# Fitting a helical minibinder to a DUF3067 protein

Let us begin with a tryptophan. It sits near the end of our target, a DUF3067 domain-containing protein from Cyanobacteriota, where its broad ring is followed by a phenylalanine and a proline. Our binder is a three-helix protein of 71 residues. Every structure and binding effect here is computed, not measured.

The target: MTGKELHQLLLDRWGYSYGLQLRRTQGKIFLQIMWKYLEQASFPMDEGEYFSHLDEVASYLVALGAAEAIAQTIRETREKPRLGKAVSIPIELGARASEWFPD

The starting binder: SKIKRILKRIFRKMHKILKKLRKIFKSKRIRKILFKAEIAAYIFANSDEDDEEEEKNVIKILSYLYKDLSQ

The two are predicted to dock like this:
């Protein structure tokens, strides 16, 4: 998965270049698809920064072993990013959790 | 809280530094170690945990680097 492929998934599914982040909360890790998007004037990144960030997130999803599961969930979800409500996709590390976040 | 803001700023700085260091080193082993710490710093910068857990996350990143680089 590249940032370009990740971007195309967002466009194919929802038609907008949504902001993304990987976030840990309550001991769990999520990919969050935010409701702000590149095409709106208030978006806090320029185009170059946005695509650099997507390349980073995509590379992290690959390293976490989550890229394919994330892609499938984006294609299948009935959720849409809305003002104040991100789409949150849990990342299942399973037995690899201690490899990334040892106690 | 004030502590959360300080720690998140630290994680953002760690993330930036680790990205730069990873580009400097040619060793595949060292780059993997730095990349693992880079991912952790990125995720912890976006964390929503209590202050005690956030402080532990700083130590976790340093522990990754120390343990793996010393081998």
């Amino acid at each position: 998965m590249t940032g370009k492929e990740l971007h195309q998934l967002l466009l194919d599914r929802w038609g907008y270049s949504y902001g993304l982040q990987l976030r840990r909360t309550q001991g769990k890790i999520f990919l969050q698809i935010m409701w702000k998007y590149l095409e709106q004037a208030s978006f806090p990144m320029d185009e170059g920064e946005y695509f650099s960030h997507l390349d980073e997130v995509a590379s992290y999803l690959v390293a976490l072993g989550a890229a394919e599961a994330i892609a499938q969930t984006i294609r299948e979800t009935r959720e849409k990013p809305r003002l104040g409500k991100a789409v949150s996709i849990p990342i299942e590390l399973g037995a690899r959790a201690s490899e990334w976040f040892p106690d | 809280s004030k502590i959360k803001r300080i720690l998140k700023r630290i994680f953002r700085k760690m993330h930036k530094i680790l990205k730069k260091l990873r580009k400097i080193f040619k060793s595949k082993r060292i780059r993997k170690i730095l990349f693992k710490a880079e991912i952790a710093a990125y995720i912890f910068a976006n964390s929503d945990e209590d202050d005690e857990e956030e402080e532990k996350n700083v130590i976790k990143i340093l522990s990754y680097l120390y343990k793996d680089l010393s081998q």

That tryptophan is the target's Trp100. The binder's second helix touches it, along with the target's Tyr60 and a strand that includes Leu22, Arg23 and Arg24. We compare each mutant with the baseline, meaning the best design so far.

## Tyr42 to Asn, Asn46 to Asp and Ser47 to Gln

All told, this mutant is predicted to bind far more weakly. In helix 2, the binder's Tyr42 rests on the target's Leu22, His53 and Tyr60, and its Asn46 hydrogen-bonds to the Leu22 backbone. Just beyond, binder Ser47 touches target Arg24. The mutant has no reliable placement, and we cannot blame any single mutation.

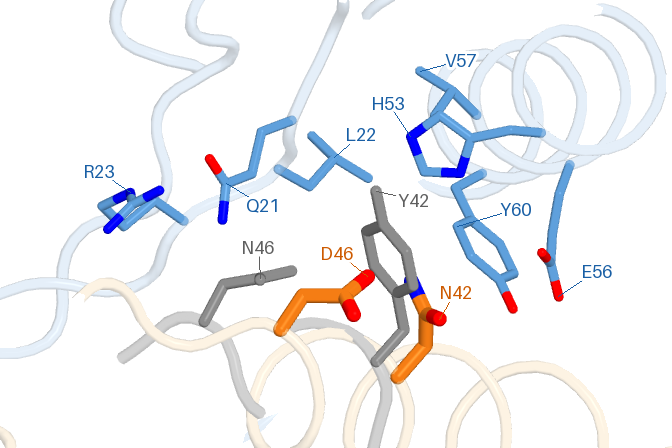
Tyr42 to Asn and Asn46 to Asp, with old side chains gray, new ones orange, and target residues including Leu22, His53 and Tyr60 blue. Only one of the repeated predictions is pictured each time, with dashes for its possible hydrogen bonds; the description keeps to bonds found in a majority of the models.

## Phe44 to Tyr

Next to the baseline, Phe44 to Tyr is expected to bind worse. This helix 2 ring keeps its contact with the target's Phe101 and now reaches Arg24 too. Perhaps the hydroxyl is costly to bury, but the contacts alone do not explain the loss.

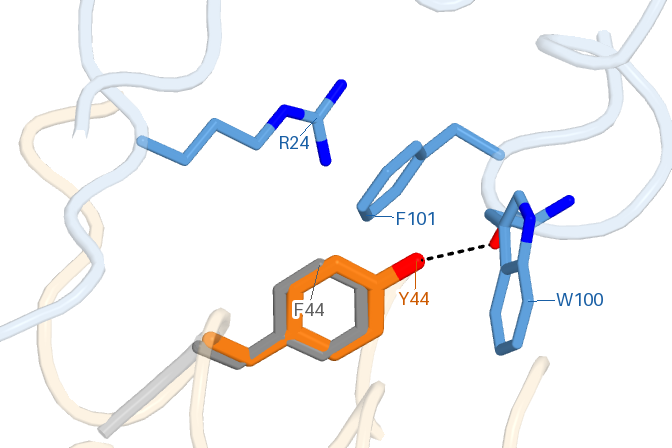
Phe44 to Tyr beside the target's Arg24, Trp100 and Phe101.

## Lys60 to Phe

When we examine Lys60 to Phe, the computed result is a gain in binding. The lysine, on helix 3, puts a positive charge near the target's positive Arg24. Phenylalanine instead settles against the target's Trp100, Phe101 and Pro102, plausibly trading repulsion for nonpolar packing. The binder's Asn46 and Asp48 also gain contacts along the target strand. This mutant becomes our baseline.

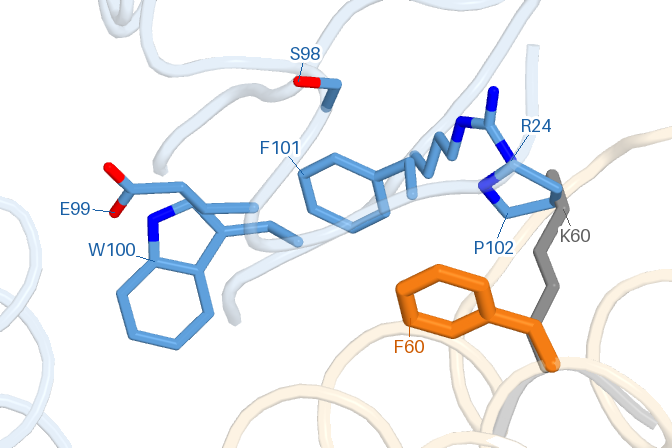
Lys60 to Phe with the target's Arg24 and Ser98 through Pro102.

## Ile39 to Met

It would seem that Ile39 to Met leaves predicted affinity lower. From helix 2, isoleucine touches the target's Tyr60 and Trp100. Methionine keeps both and reaches Ala63 and Leu64, while binder Asp48 stops packing against target Arg23. The extra reach may not repay the cost of holding a flexible chain still.

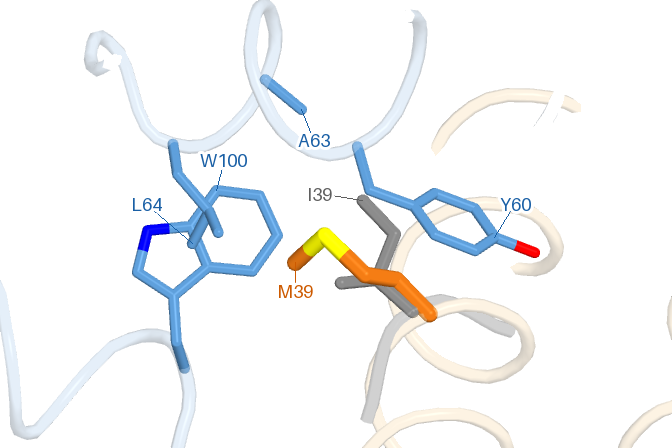
Ile39 to Met among the target's Tyr60, Ala63, Leu64 and Trp100.

## Ala40 to Val, Phe44 to Trp and Glu53 to Trp

Modelled with the target, this mutant appears a much weaker binder. The binder's Val40 leans on target Trp100, and its Trp44 meets target Arg24 and Phe101, but its Trp53, on helix 3, finds no lasting partner. Meanwhile, binder residues 46 to 48 lose contacts with the target strand. The combined bulk may be unsettling that edge.

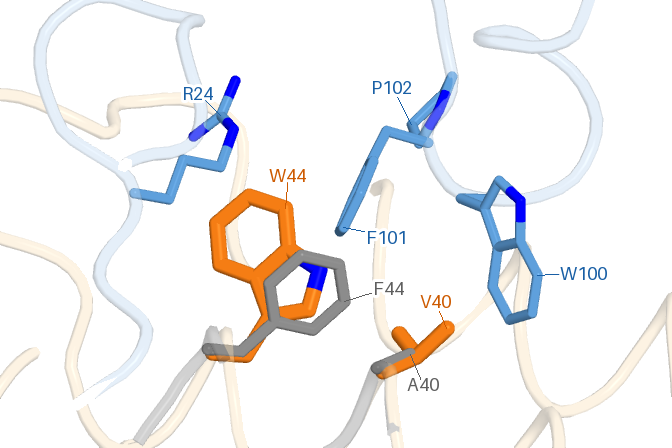
Phe44 to Trp and Ala40 to Val near the target's Arg24, Trp100, Phe101 and Pro102.

## Ile43 to Gln

Overall, Ile43 to Gln is predicted to bind far more weakly. This helix 2 isoleucine nestles among the target's Arg24, Ile29 and Phe101, and with glutamine no convincing complex emerges. A polar amide would probably give up water here without finding hydrogen bonds in return.

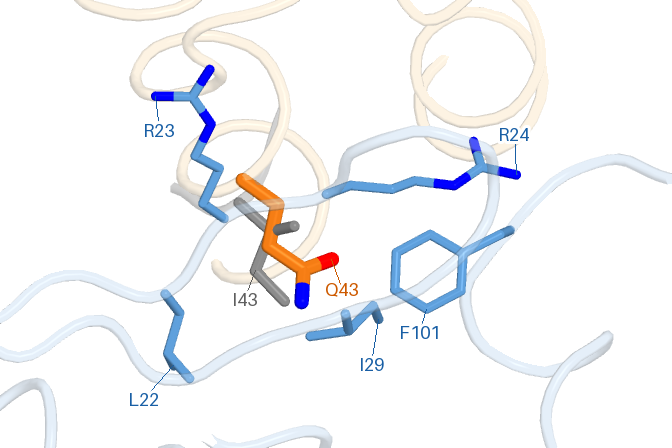
Ile43 to Gln, overlaid on the earlier design's pose, with target residues including Arg24, Ile29 and Phe101.

## Glu38 to Trp

Against the baseline, Glu38 to Trp is expected to bind much worse. The glutamate, on helix 2, both touches the target's Tyr60 and hydrogen-bonds to it. The mutant's placement is uncertain. We can infer that a bulky indole is a poor substitute for a carboxylate accepting a bond from the tyrosine hydroxyl.

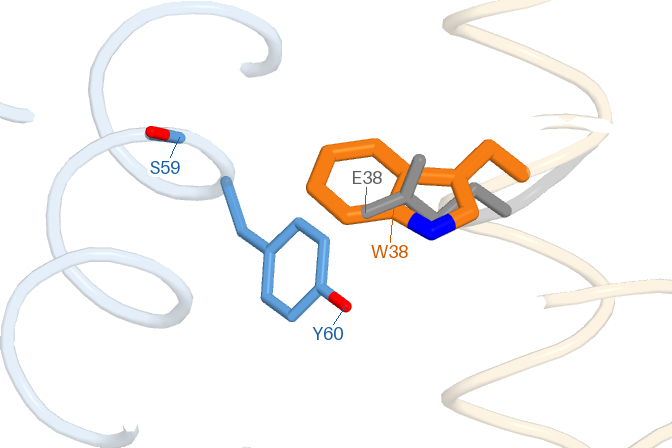
Glu38 to Trp beside the target's Ser59 and Tyr60.

## Ala40 to Arg

For Ala40 to Arg, predicted binding shows a gain over the baseline. Alanine, on helix 2, only grazes the target's Trp100. Arginine reaches the backbone of the target's Glu99 and Trp100, where carbonyl oxygens suit its hydrogen-bond donors. That seems to outweigh a lost contact between binder Asn46 and target Gln21. We carry Arg40 forward alongside Phe60.

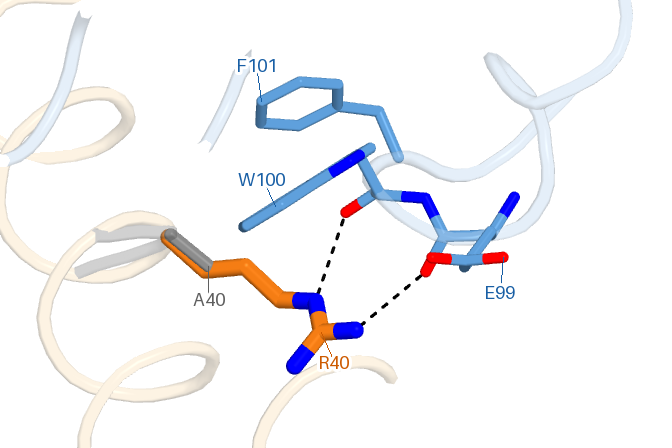
Ala40 to Arg with the target's Glu99, Trp100 and Phe101.

## Glu38 to Trp, with Arg40 present

On this baseline, Glu38 to Trp would seem to leave computed affinity far lower. Again it removes the glutamate that bonds to the target's Tyr60, and again no dependable arrangement emerges. The binder's new arginine apparently cannot compensate.

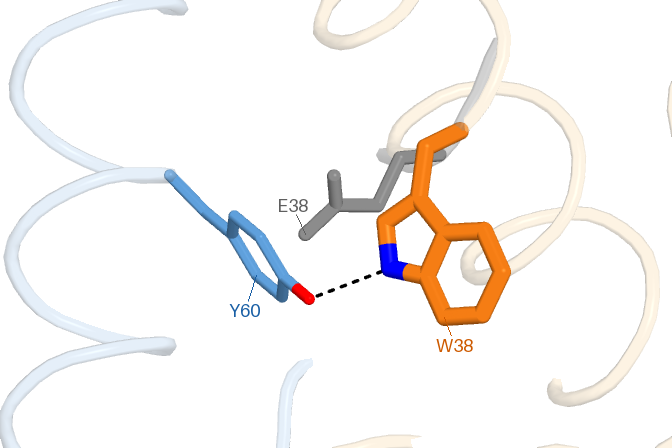
Glu38 to Trp next to the target's Tyr60.

## Arg40 to Ala, Glu49 to Asp and Ile59 to Leu

In the modelled complex, this mutant looks like a weaker binder. Alanine gives up the arginine's backbone bonds. In the binder's loop, Glu49 bonds to the backbone of target Gln26 and Gly27, whereas the shorter aspartate forms a salt bridge with target Arg24. Binder position 59 has no stable contact either way. The lost hydrogen bonds are a likely cause, though we cannot separate the mutations.

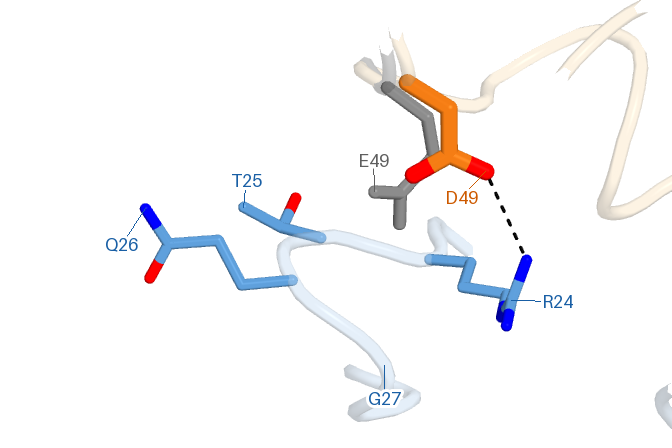
Glu49 to Asp with the target's Arg24 through Gly27.

## Asn57 to Met

All told, Asn57 to Met is predicted to bind about the same. The helix 3 asparagine brushes the target's Arg24 and Pro102. Methionine lies more fully against Arg24, which also gains a salt bridge from binder Glu53. These contacts bring no evident benefit, so we keep asparagine.

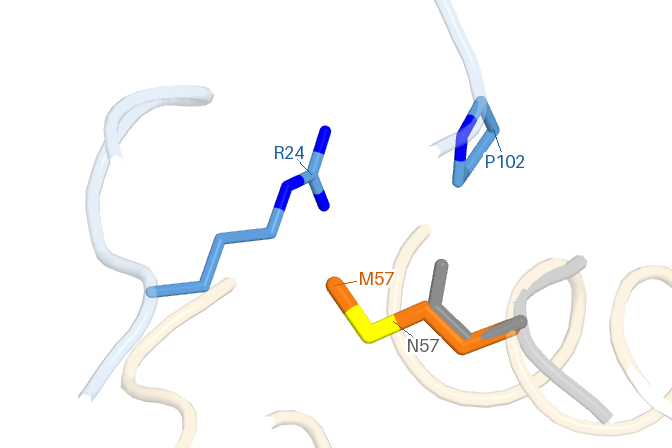
Asn57 to Met near the target's Arg24 and Pro102.

## Phe60 to Asn

Beside the baseline, Phe60 to Asn is expected to bind far worse. The ring covers the target's Trp100, Phe101 and Pro102, while the small, polar asparagine holds on to nothing. Since asparagine is also uncharged, the earlier gain here probably owes much to packing, beyond simply removing lysine's charge.

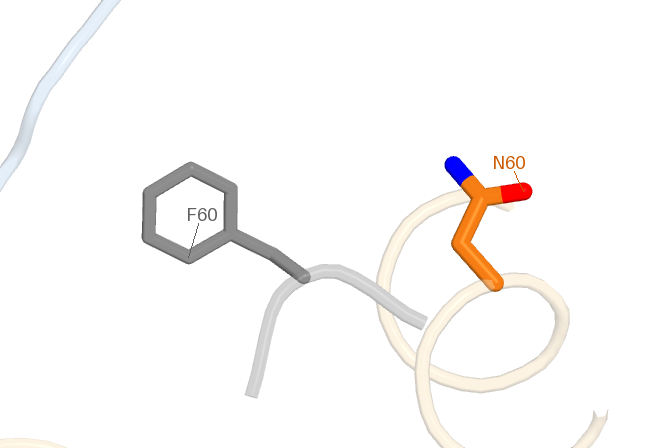
Phe60 to Asn, with the old binder overlaid on the new pose and no target residue close enough to draw.

## Ser47 to Val

Turning to Ser47 to Val, we find a large loss in computed binding. Serine, in the loop after helix 2, lies against the target's Arg24, which valine only skims. Packing against target Thr25 shifts from the binder's Glu49 to its Asp48, suggesting that a branched side chain distorts this loop.

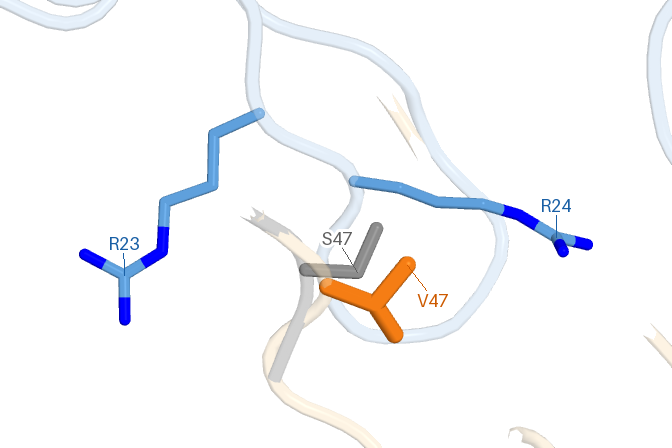
Ser47 to Val beside the target's Arg23 and Arg24.

## Ser47 to Asp

It appears that Ser47 to Asp leaves predicted affinity lower. Aspartate keeps the contact with target Arg24 and adds a salt bridge. But among other shifts, binder Tyr42 switches its hydrogen bond from the target's His53 to Gln21, and binder Ile43 loses target Leu22. An attractive charge pair may come at the expense of the wider fit.

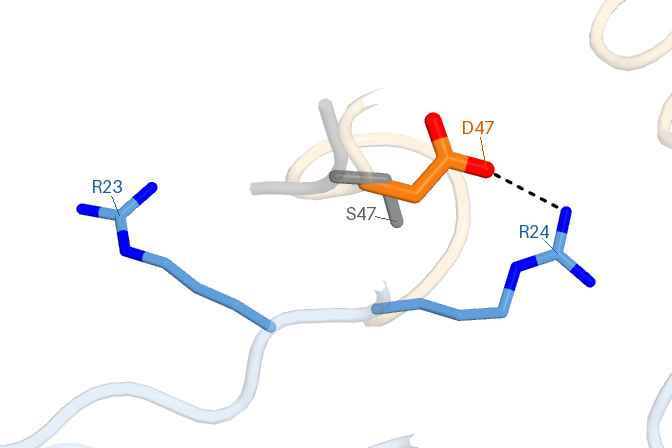
Ser47 to Asp beside the target's Arg23 and Arg24.

## Lys13 to Ile, Phe25 to Val and Ser47 to Gly

Modelled with the target, this mutant is seemingly a stronger binder. Binder positions 13, in helix 1, and 25, in the following loop, make no persistent target contact before or after. Glycine touches target Arg24 less than serine does, but its neighbours gain: Asn46 meets target Gln21 and adds a backbone hydrogen bond with Arg23, while Glu49 packs against Arg24. Glycine's flexibility may let the loop settle, although the other mutations could contribute. All three enter the baseline.

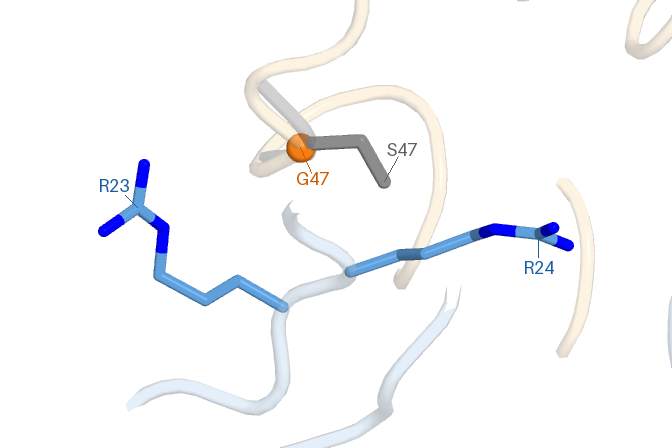
Ser47 to Gly beside the target's Arg23 and Arg24.

## His15 to Ile, Glu38 to Tyr and Gly47 to Asp

Taken together, these mutations are predicted to weaken binding greatly. The binder's His15, on helix 1, and its Glu38 both hydrogen-bond to the target's Tyr60. With both replaced, along with the loop glycine, the mutant cannot be placed reliably. Losing the tyrosine's polar partners is one plausible cause.

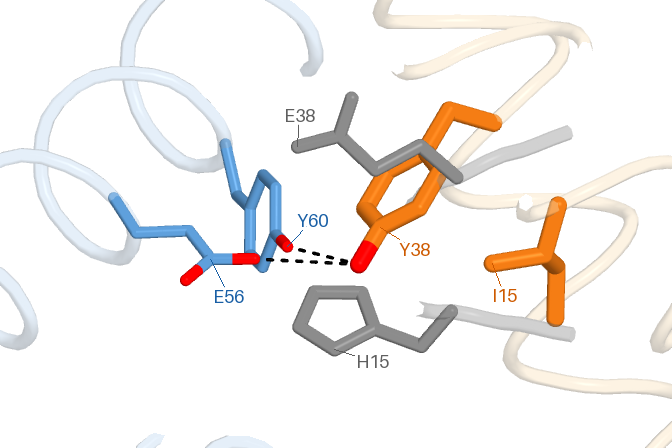
Glu38 to Tyr and His15 to Ile with the target's Glu56 and Tyr60.

## Phe35 to Thr, Lys36 to Leu and Asn46 to Ile

Compared with the baseline, this helix 2 mutant is expected to bind much worse. Binder Phe35 covers the target's Ser59, Tyr60 and Ala63, binder Lys36 lies on target Trp100, and binder Asn46 bonds to the target strand. No trustworthy complex emerges after the change. Losing the ring, the amide or the long lysine chain could each matter.

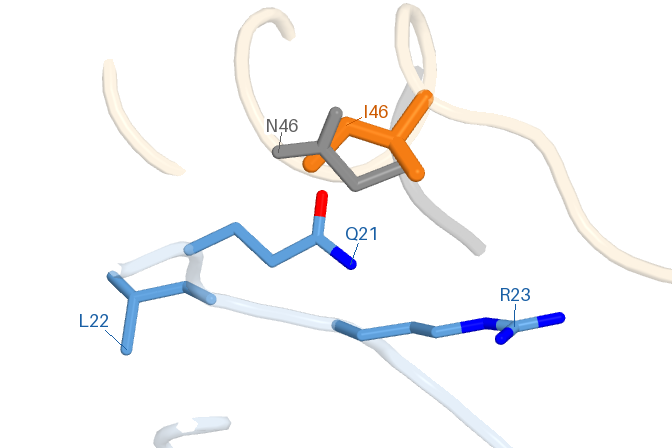
Asn46 to Ile with the target's Gln21, Leu22 and Arg23.

## Arg40 to Leu, Gly47 to Ser and Glu53 to Ile

Here the computed result is a large loss in binding. Leucine touches the target's Trp100 and Phe101 but cannot make arginine's hydrogen bonds. Serine just brushes target Arg24, and isoleucine removes a negative charge near target Asp103 without finding a partner. The binder's Ile43 and Asn46 both lose their hold on target Leu22, so the damage may be spread across the site.

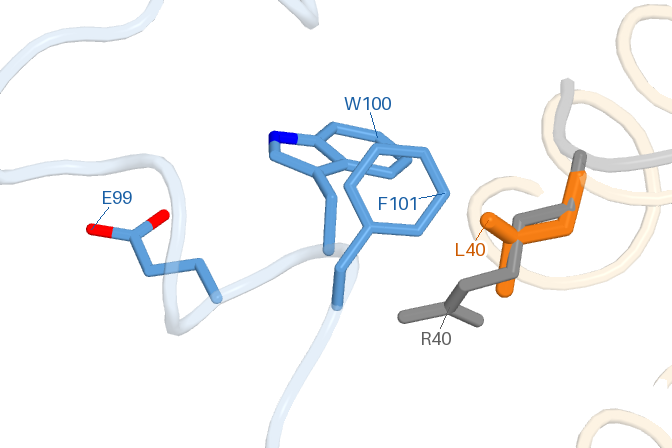
Arg40 to Leu with the target's Glu99, Trp100 and Phe101.

## What this target wants

Our best design carries Lys13 to Ile, Phe25 to Val, Ala40 to Arg, Ser47 to Gly and Lys60 to Phe. It is predicted to bind far better than the start, with a confidently modelled interface.

Its sequence: SKIKRILKRIFRIMHKILKKLRKIVKSKRIRKILFKAEIRAYIFANGDEDDEEEEKNVIFILSYLYKDLSQ

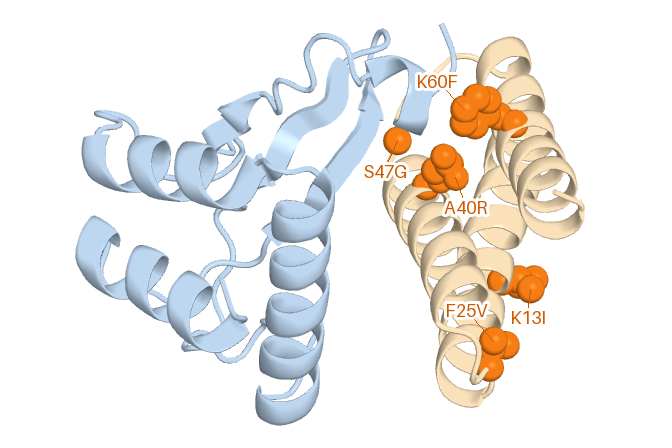
The whole final complex, with the target pale blue, the binder pale orange and side chains that differ from the start as orange spheres.

Around the target's Trp100, the predictions favor an aromatic ring at binder position 60 and an arginine at 40 that reaches the target backbone. Along helix 2, they favor isoleucines at 39 and 43 and phenylalanine at 44. Around the target's Tyr60, they favor keeping the binder's hydrogen-bonding His15 and Glu38 and its aromatic Phe35 and Tyr42, though of these only Glu38 is tested alone.

Along the target strand, the favored design makes backbone hydrogen bonds through its Asn46, Asp48 and Glu49, pairs those acids with the target's Arg23 and Arg24, and keeps position 47 very small.

The predictions discourage polar side chains at binder positions 43 and 60, large rings at 38, and anything bigger than serine at 47. They also caution us against chasing contacts: a longer chain or a new salt bridge seems to help only when the surrounding fit survives.